Student: The target is a bacterial YCII-related domain-containing protein: MQYAVLIYESEQDFADRPGLMPAYAAYSRALAEAGHMAGGEALQPTHTATTVRLRHGERQVQDGPFPDSKEQLGGFFLIDVPDLDAALTWAARCPAAERCAVEVRPVLAMEVP

The starting minibinder is: SPIDEARLERLRRRLERVEREVAERAREHPQIQGFLAYAQELFQLLKNADESVSKSMIAAFAFMLKLTMTVIEPMA

The predicted pose of the binder on its target:
């Protein structure tokens, strides 16, 4: 079953991210060796983000990420594991778990058997 | 069954492009050699990998190349 491991970062966490790249690489290696790595991306800093809405046919554009909070989406992994307990175990091993918020969410299945 | 040869060739080209970028910028980012070394290791394993394990290795390969490029490219 596939899960998203969503990493939320403060401004300071974004600033410190280069120092964590070796740990993220090691984490990715561990996932791959266990056969659990399904994907992942690191996003650009939040000042590069743009939020767009369409309301009554009118485009509303706002600089910055959504939601407007102290911790913002900074990146993610996609992992393929048996169940939620396994997903939580791997999420706790993510380098971000000690410093940032890590959210685990099941990925919606593309097909119904 | 083994990984498709056309896919292996595409992965090889991606690795070679990143290797060139690293070679041009390695003095600025010496720690990225570890990322690239792991991507190279994964590619060698993929050449003989069974389909059952190749999916995760391809995902890790792509991620390691992305991390390498993220460290060596200035932000736009």
């Amino acid at each position: 079953m596939q899960y998203a491991v969503l990493i939320y970062e403060s401004e300071q966490d974004f600033a410190d991210r280069p120092g964590l790249m070796p740990a993220y690489a090691a984490y990715s290696r561990a996932l791959a060796e266990a056969g659990h790595m399904a994907g992942g991306e690191a996003l650009q800093p939040t000042h590069t983000a743009t939020t767009v809405r369409l309301r009554h046919g009118e485009r509303q554009v706002q600089d910055g990420p959504f939601p407007d909070s102290k911790e913002q989406l900074g990146g993610f992994f996609l992992i393929d594991v048996p169940d939620l307990d396994a997903a939580l175990t791997w999420a706790a091993r993510c380098p971000a778990a000690e410093r940032c918020a890590v959210e685990v969410r099941p990925v919606l299945a593309m097909e119904v058997p | 069954s083994p990984i498709d040869e056309a896919r292996l060739e595409r992965l090889r080209r991606r690795l070679e492009r990143v290797e060139r970028e690293v070679a041009e910028r390695a003095r600025e980012h010496p720690q990225i050699q570890g990322f690239l070394a792991y991507a190279q290791e994964l590619f060698q394993l993929l050449k003989n990998a069974d389909e059952s394990v190749s999916k995760s290795m391809i995902a890790a390969f792509a991620f390691m190349l992305k991390l390498t490029m993220t460290v060596i490219e200035p932000m736009a």

Every structure and binding outcome here comes from prediction rather than measurement.

In the first round, what do the binder substitutions S56R and A59G do?

Tutor: Predicted binding is reduced. In the binder's third helix, S56 lies against target G35 and M37 and hydrogen-bonds to the backbone of H36 and M37, while A59 touches target M37 and A38. The variant has no reliable placement. Arginine may be too long for that close approach, and glycine removes a packing methyl group, but their effects cannot be separated.

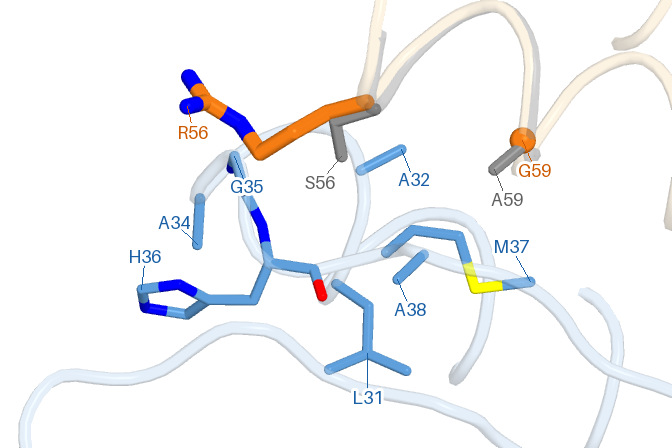
S56R and A59G overlaid on the earlier pose near target G35, H36, M37 and A38, with old side chains gray, new ones orange and target residues blue. The close-ups each come from a single predicted structure, whose polar contacts are dashed; the description keeps to bonds found in a majority of the models.

Student: What about Y38R with S56A?

Tutor: The modelled interface deteriorates, and the binder's position becomes uncertain. Y38, in the second helix, rests against target R29, so an arginine there could bring like charges together. Alanine at 56 stays small but lacks serine's hydrogen-bonding hydroxyl. Either loss could matter.

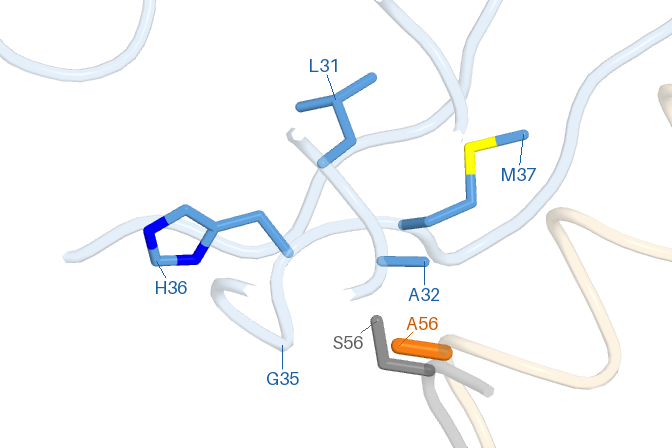
S56A beside target G35, H36 and M37.

Student: And E41Q with F63K?

Tutor: This pair lowers predicted binding, leaving no trustworthy pose. The binder's E41 forms a salt bridge with target R29, which neutral glutamine cannot do. F63 covers target S28, M37, G40, E41 and F77, a partly hydrophobic patch where lysine's charge may be costly to bury.

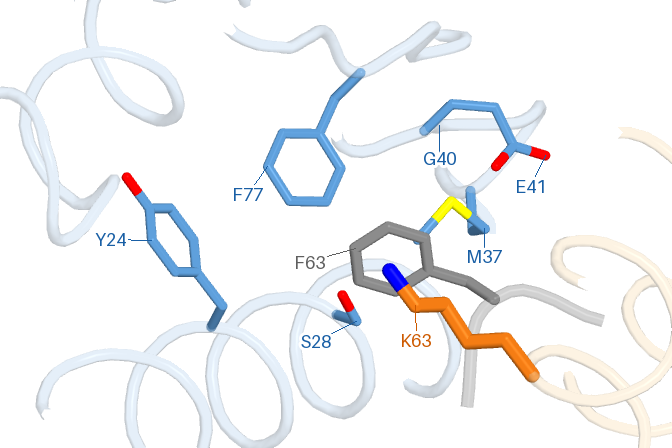
F63K with target S28, M37, G40, E41 and F77.

Student: How do A60R and L67Y fare?

Tutor: Predicted binding falls. In the third helix, A60 just grazes target S28, A32 and M37, and L67 sits against target M21. Both replacements are larger and more polar, so crowding is plausible, though the variant docks too uncertainly to show it.

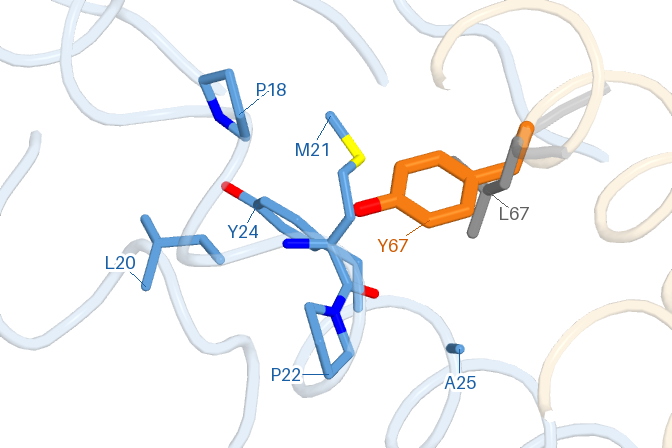
L67Y overlaid on the earlier pose near target M21, Y24 and A25.

Student: What does P74N do alone?

Tutor: Predicted binding is essentially unchanged, so the starting sequence remains the best design so far. At this spot, near the end of the third helix, neither proline nor asparagine makes a consistent contact with the target.

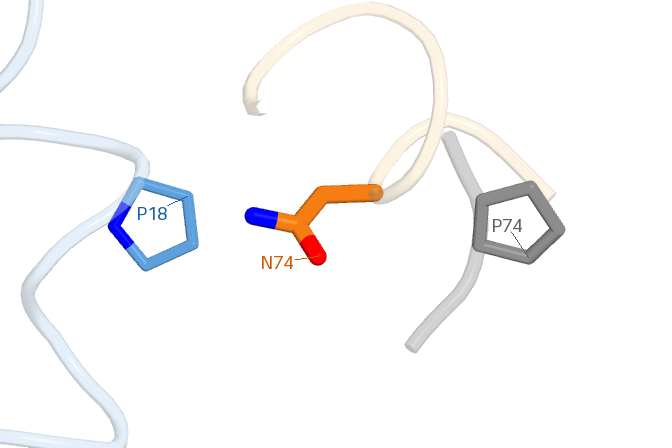
P74N near target P18, with the old binder overlaid on the new pose.

Student: Suppose the substitutions are S56Y and A59W.

Tutor: The modelled interface deteriorates, and no convincing arrangement emerges. The original small side chains nestle against the target stretch from G35 to A38. Large aromatic rings probably hold the helix away from it, and tyrosine is unlikely to reproduce serine's short reach to the backbone.

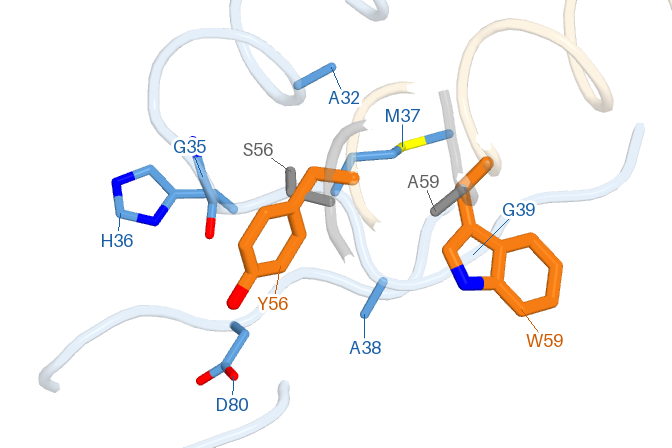
S56Y and A59W beside target G35, H36, M37 and A38.

Student: What happens with E28D?

Tutor: The modelled interface improves, and E28D is carried forward. Neither acid at this first-helix position touches the target steadily. Elsewhere, binder S56 gains hydrogen bonds to the backbone of target L31 and A32, and Y38 meets target A25, while F35 leaves target P22 and F63 leaves target S28. That suggests a small shift in seating, but the contacts do not reveal why a shorter side chain causes it.

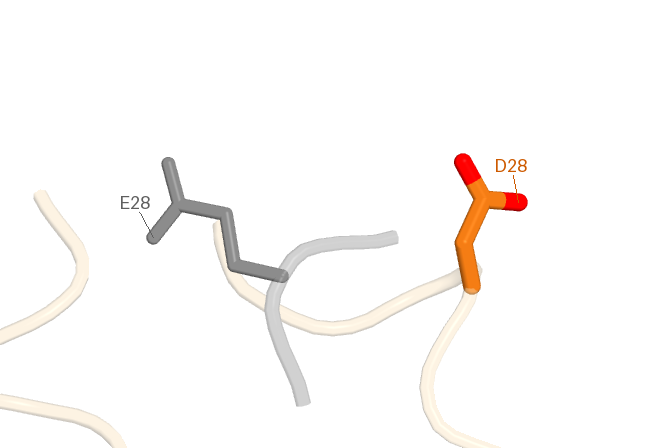
E28D with the old binder overlaid on the new pose and no target residue close enough to draw.

Student: On that new background, what about S56M and F63R?

Tutor: Predicted binding drops sharply, with no dependable pose. Methionine cannot supply the hydroxyl of S56, which bonds to the target backbone at L31, A32, H36 and M37. Arginine also brings a bulky charged group to where F63 covers target M37, G40, E41, A42 and F77. Both are plausible liabilities.

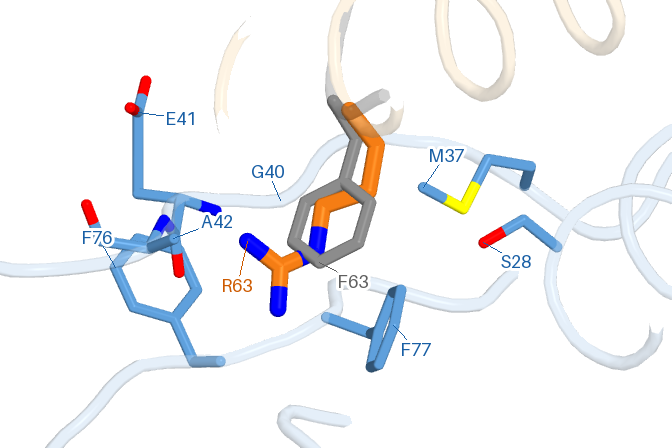
F63R overlaid on the earlier pose near target M37, G40, E41 and F77.

Student: And K66P with V71R?

Tutor: The modelled interface deteriorates badly, and the binder no longer settles in a clear position. K66 forms a salt bridge with target E41; proline removes that charge and tends to disrupt a helix. V71 fits against target R17, P18 and M21, where arginine could be both crowded and repelled by R17.

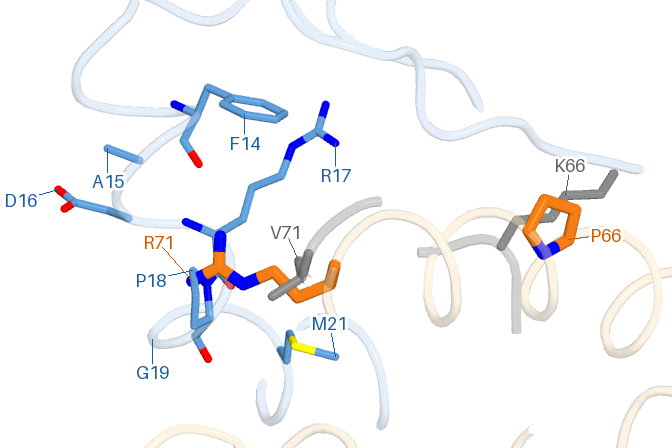
V71R and K66P overlaid on the earlier pose near target R17, P18 and M21.

Student: What comes of T70V together with P74N?

Tutor: Predicted binding is improved, and both join E28D in the best design so far. T70 touched target A42 and hydrogen-bonded to R17. Valine, similar in shape but nonpolar, gives up that bond and lies against target A42 and Q44. Where P74 had no steady partner, asparagine now hydrogen-bonds to target Q44 and rests on P45. P74N alone was neutral on the starting background, so its contribution may depend on the other substitutions.

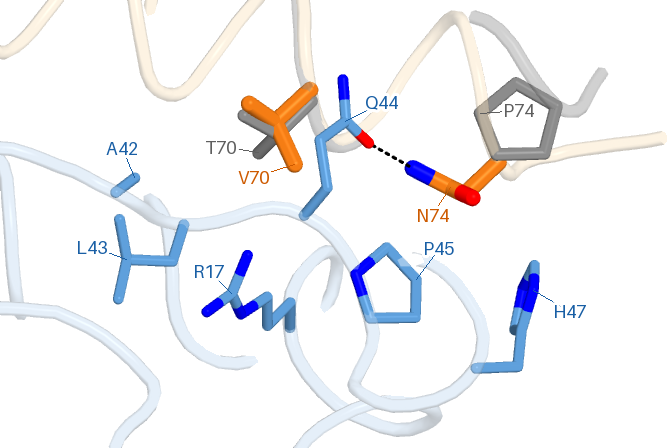
T70V and P74N with target R17, A42, Q44 and P45.

Student: How does the design respond to F35M and S56A?

Tutor: Predicted binding is greatly reduced, and the pose becomes unreliable. F35, in the second helix, lays its ring against target M21, Y24 and A25, which flexible methionine may cover less well. Alanine again removes the hydroxyl that links position 56 to the target backbone.

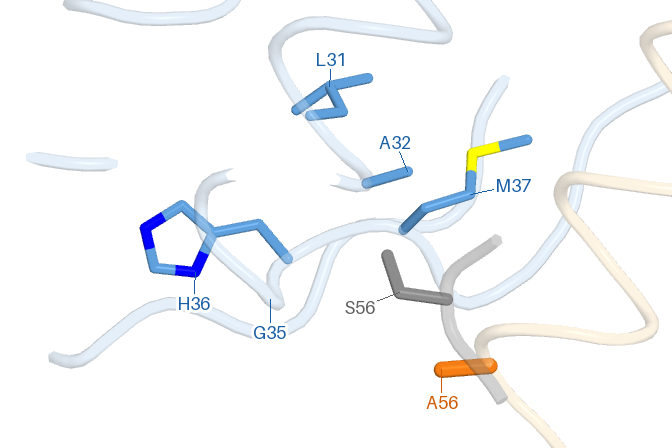
S56A with target L31, A32, G35, H36 and M37.

Student: What about A37G and F61R?

Tutor: The modelled interface improves markedly, and both are kept. Neither position, in the second and third helices respectively, contacts the target consistently before or after. However, binder F35 gains target P18, M64 reaches target Y24, and K66 hydrogen-bonds to the backbone of target G40. Meanwhile, binder I32 loses target M21, and F35 and Y38 lose target A25. The helices may have resettled, but these contacts leave the cause unexplained and credit neither substitution individually.

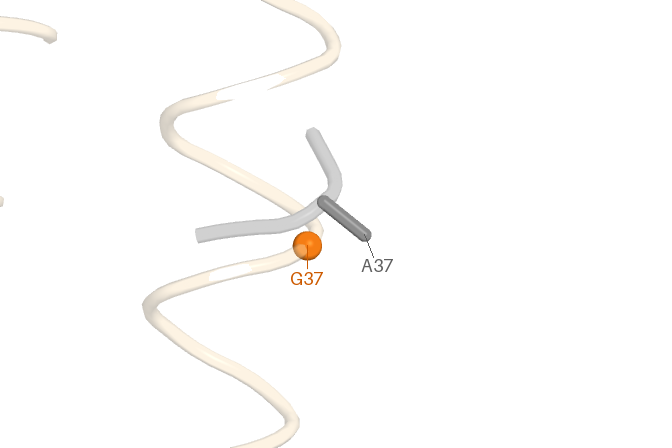
A37G with the old binder overlaid on the new pose and no target residue near enough to show.

Student: What does F63T do by itself?

Tutor: Predicted binding holds about level, and the substitution is not adopted. Phenylalanine covers target M37, G40, E41 and F77. Threonine keeps G40 and F77 and adds a hydrogen bond to the G40 backbone, although binder A60 loses target S28. The new bond may offset the lost packing, so an aromatic ring is not required here.

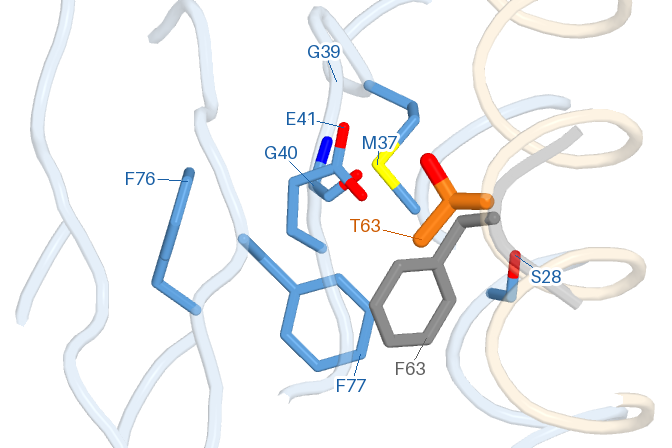
F63T beside target M37, G40, E41 and F77.

Student: And F63Y with L67K?

Tutor: The modelled interface deteriorates severely, with no credible docking. Tyrosine adds a hydroxyl to a ring already close against target G40 and F77. L67 sits among target R17, M21, Y24 and A42, and lysine would put a positive charge into those largely hydrophobic surroundings, near an arginine. Either could be responsible.

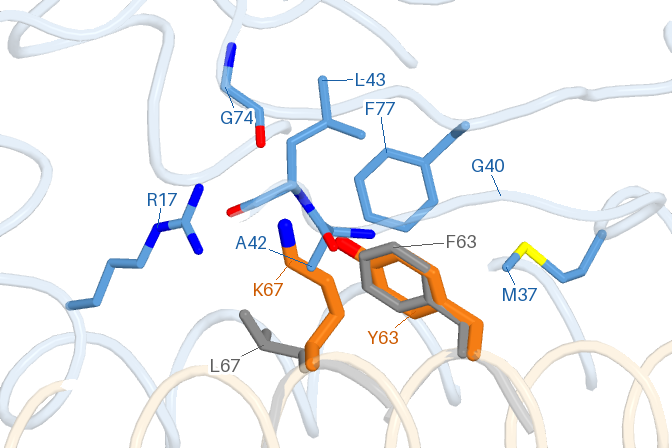
F63Y and L67K overlaid on the earlier pose near target R17, G40, A42 and F77.

Student: What follows from F35M and N74L?

Tutor: There is a large reduction in predicted binding. F35 touches target P18 and M21, whereas methionine finds no steady partner. Leucine at 74 keeps target F14 but loses P45 and asparagine's hydrogen bond to Q44. Binder V70 also slips off target F14. With both sites weakened, the blame cannot be divided.

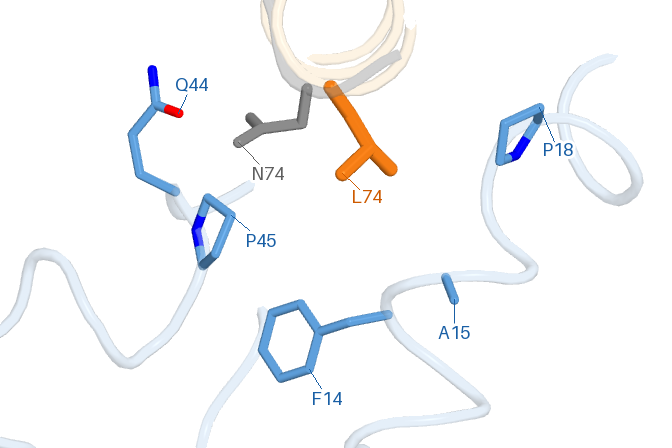
N74L with target F14, Q44 and P45.

Student: How about L45E and V70A?

Tutor: Predicted binding is reduced. V70 fills the space against target F14, A42 and Q44, while alanine only brushes Q44. Position 45, in the second helix, has no steady target contact with either side chain. The lost packing at 70 is the visible explanation, though the new glutamate might also disturb the binder's fold.

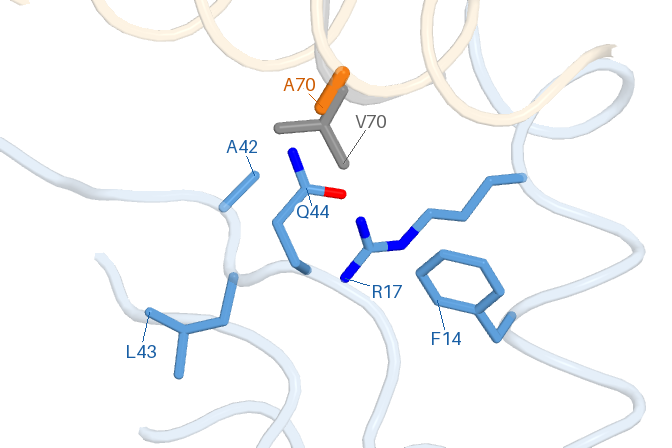
V70A near target F14, A42 and Q44.

Student: And L67A alone?

Tutor: Predicted binding stays much the same, and leucine is retained. It contacts target R17, M21, Y24 and A42, while alanine scarcely reaches M21 and A42. Binder T68 also loses target M21, and V70 loses target F14. The contacts do not explain this tolerance, but they show that a well-packed side chain can be dispensable.

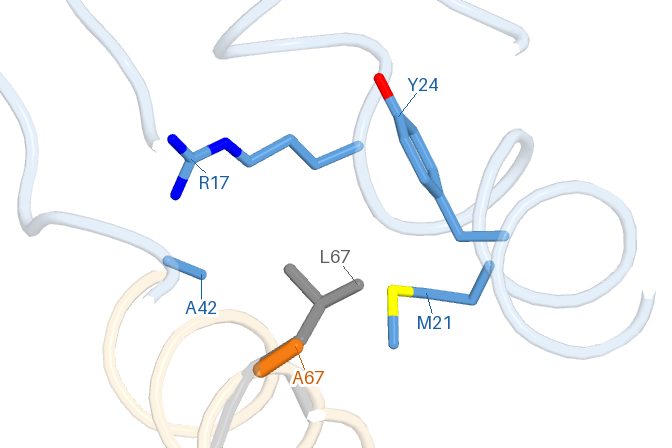
L67A among target R17, M21, Y24 and A42.

Student: What do V70T and N74D do?

Tutor: The modelled interface deteriorates. Threonine keeps target Q44 but loses valine's contacts with F14 and A42. Aspartate only skims target P45, losing asparagine's contact with F14 and its bond to Q44. Farther along, binder F63 gains target A42 and A59 loses target A38. Both replacements preserve shape, which suggests that chemistry matters here: a nonpolar surface at 70, a neutral amide at 74, or both.

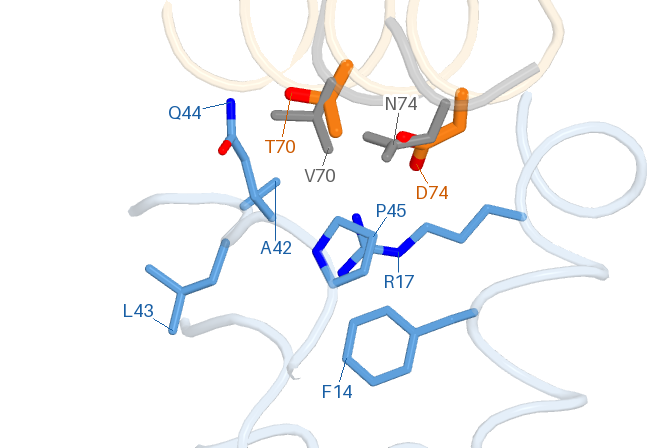
V70T and N74D with target F14, A42, Q44 and P45.

Student: What about A60I with F63H?

Tutor: Predicted binding is much reduced. A60 touches target S28 and M37, and isoleucine extends to L31 and A32 as well. Histidine keeps target M37, G40 and E41 and hydrogen-bonds to the backbone of G40 and E41, but loses F77. Binder S56 also loses target A32, and T68 loses target M21. Isoleucine may wedge the helix outward, or the F77 contact, which threonine preserved, may matter. Added contacts need not mean a better fit.

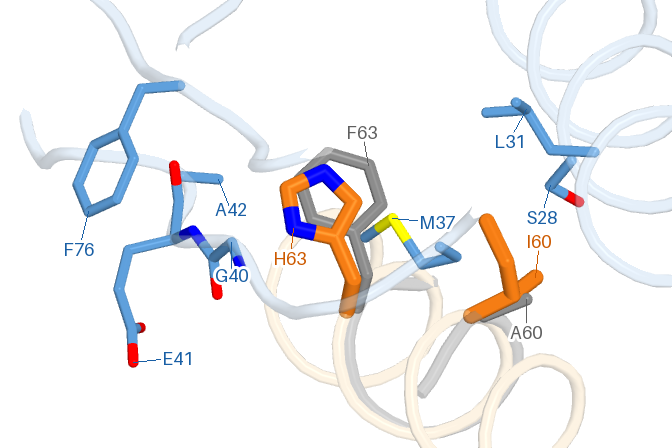
F63H and A60I beside target S28, L31, M37, G40 and E41.

Student: Which design comes out best overall?

Tutor: The one carrying E28D, A37G, F61R, T70V and P74N. Its interface is confidently modelled, and its predicted binding is greatly improved over the start. Its sequence is: SPIDEARLERLRRRLERVEREVAERARDHPQIQGFLGYAQELFQLLKNADESVSKSMIAARAFMLKLTMVVIENMA

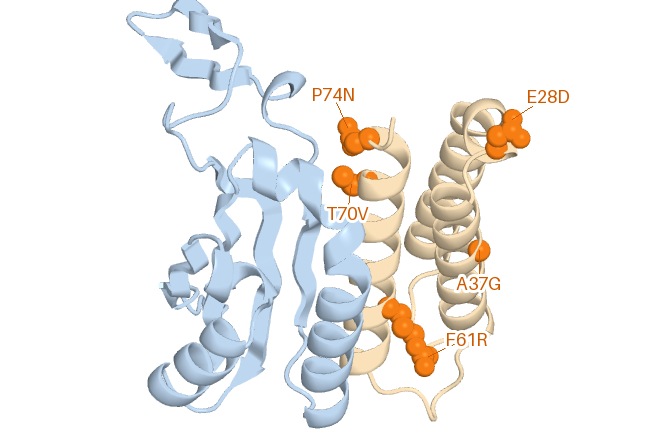
The final complex, with the target pale blue, the binder pale orange and side chains that differ from the start as orange spheres.

Student: So what does this target want from a binder?

Tutor: The predictions favor a helix laid closely along the target, supported by binder F35 against target P18 and M21. At one end they favor small side chains: S56 bonding to the backbone of target H36 and M37, with alanines at 59 and 60. In the middle, either phenylalanine or threonine at 63 reaches target G40 and F77, K66 pairs with target E41, and position 67 accepts leucine or alanine. At the other end, they favor valines at 70 and 71, against target F14 and A42 and target P18 and M21 respectively, with N74 bonding to target Q44.

They disfavor bulk at 56, 59 and 60, loss of the hydroxyl at 56, positive charge at 63, 67 or 71, methionine at 35 and proline at 66. Those warnings come from paired substitutions, so each is provisional. Positions away from the interface also deserve attention, since substitutions there can improve predicted binding without touching the target.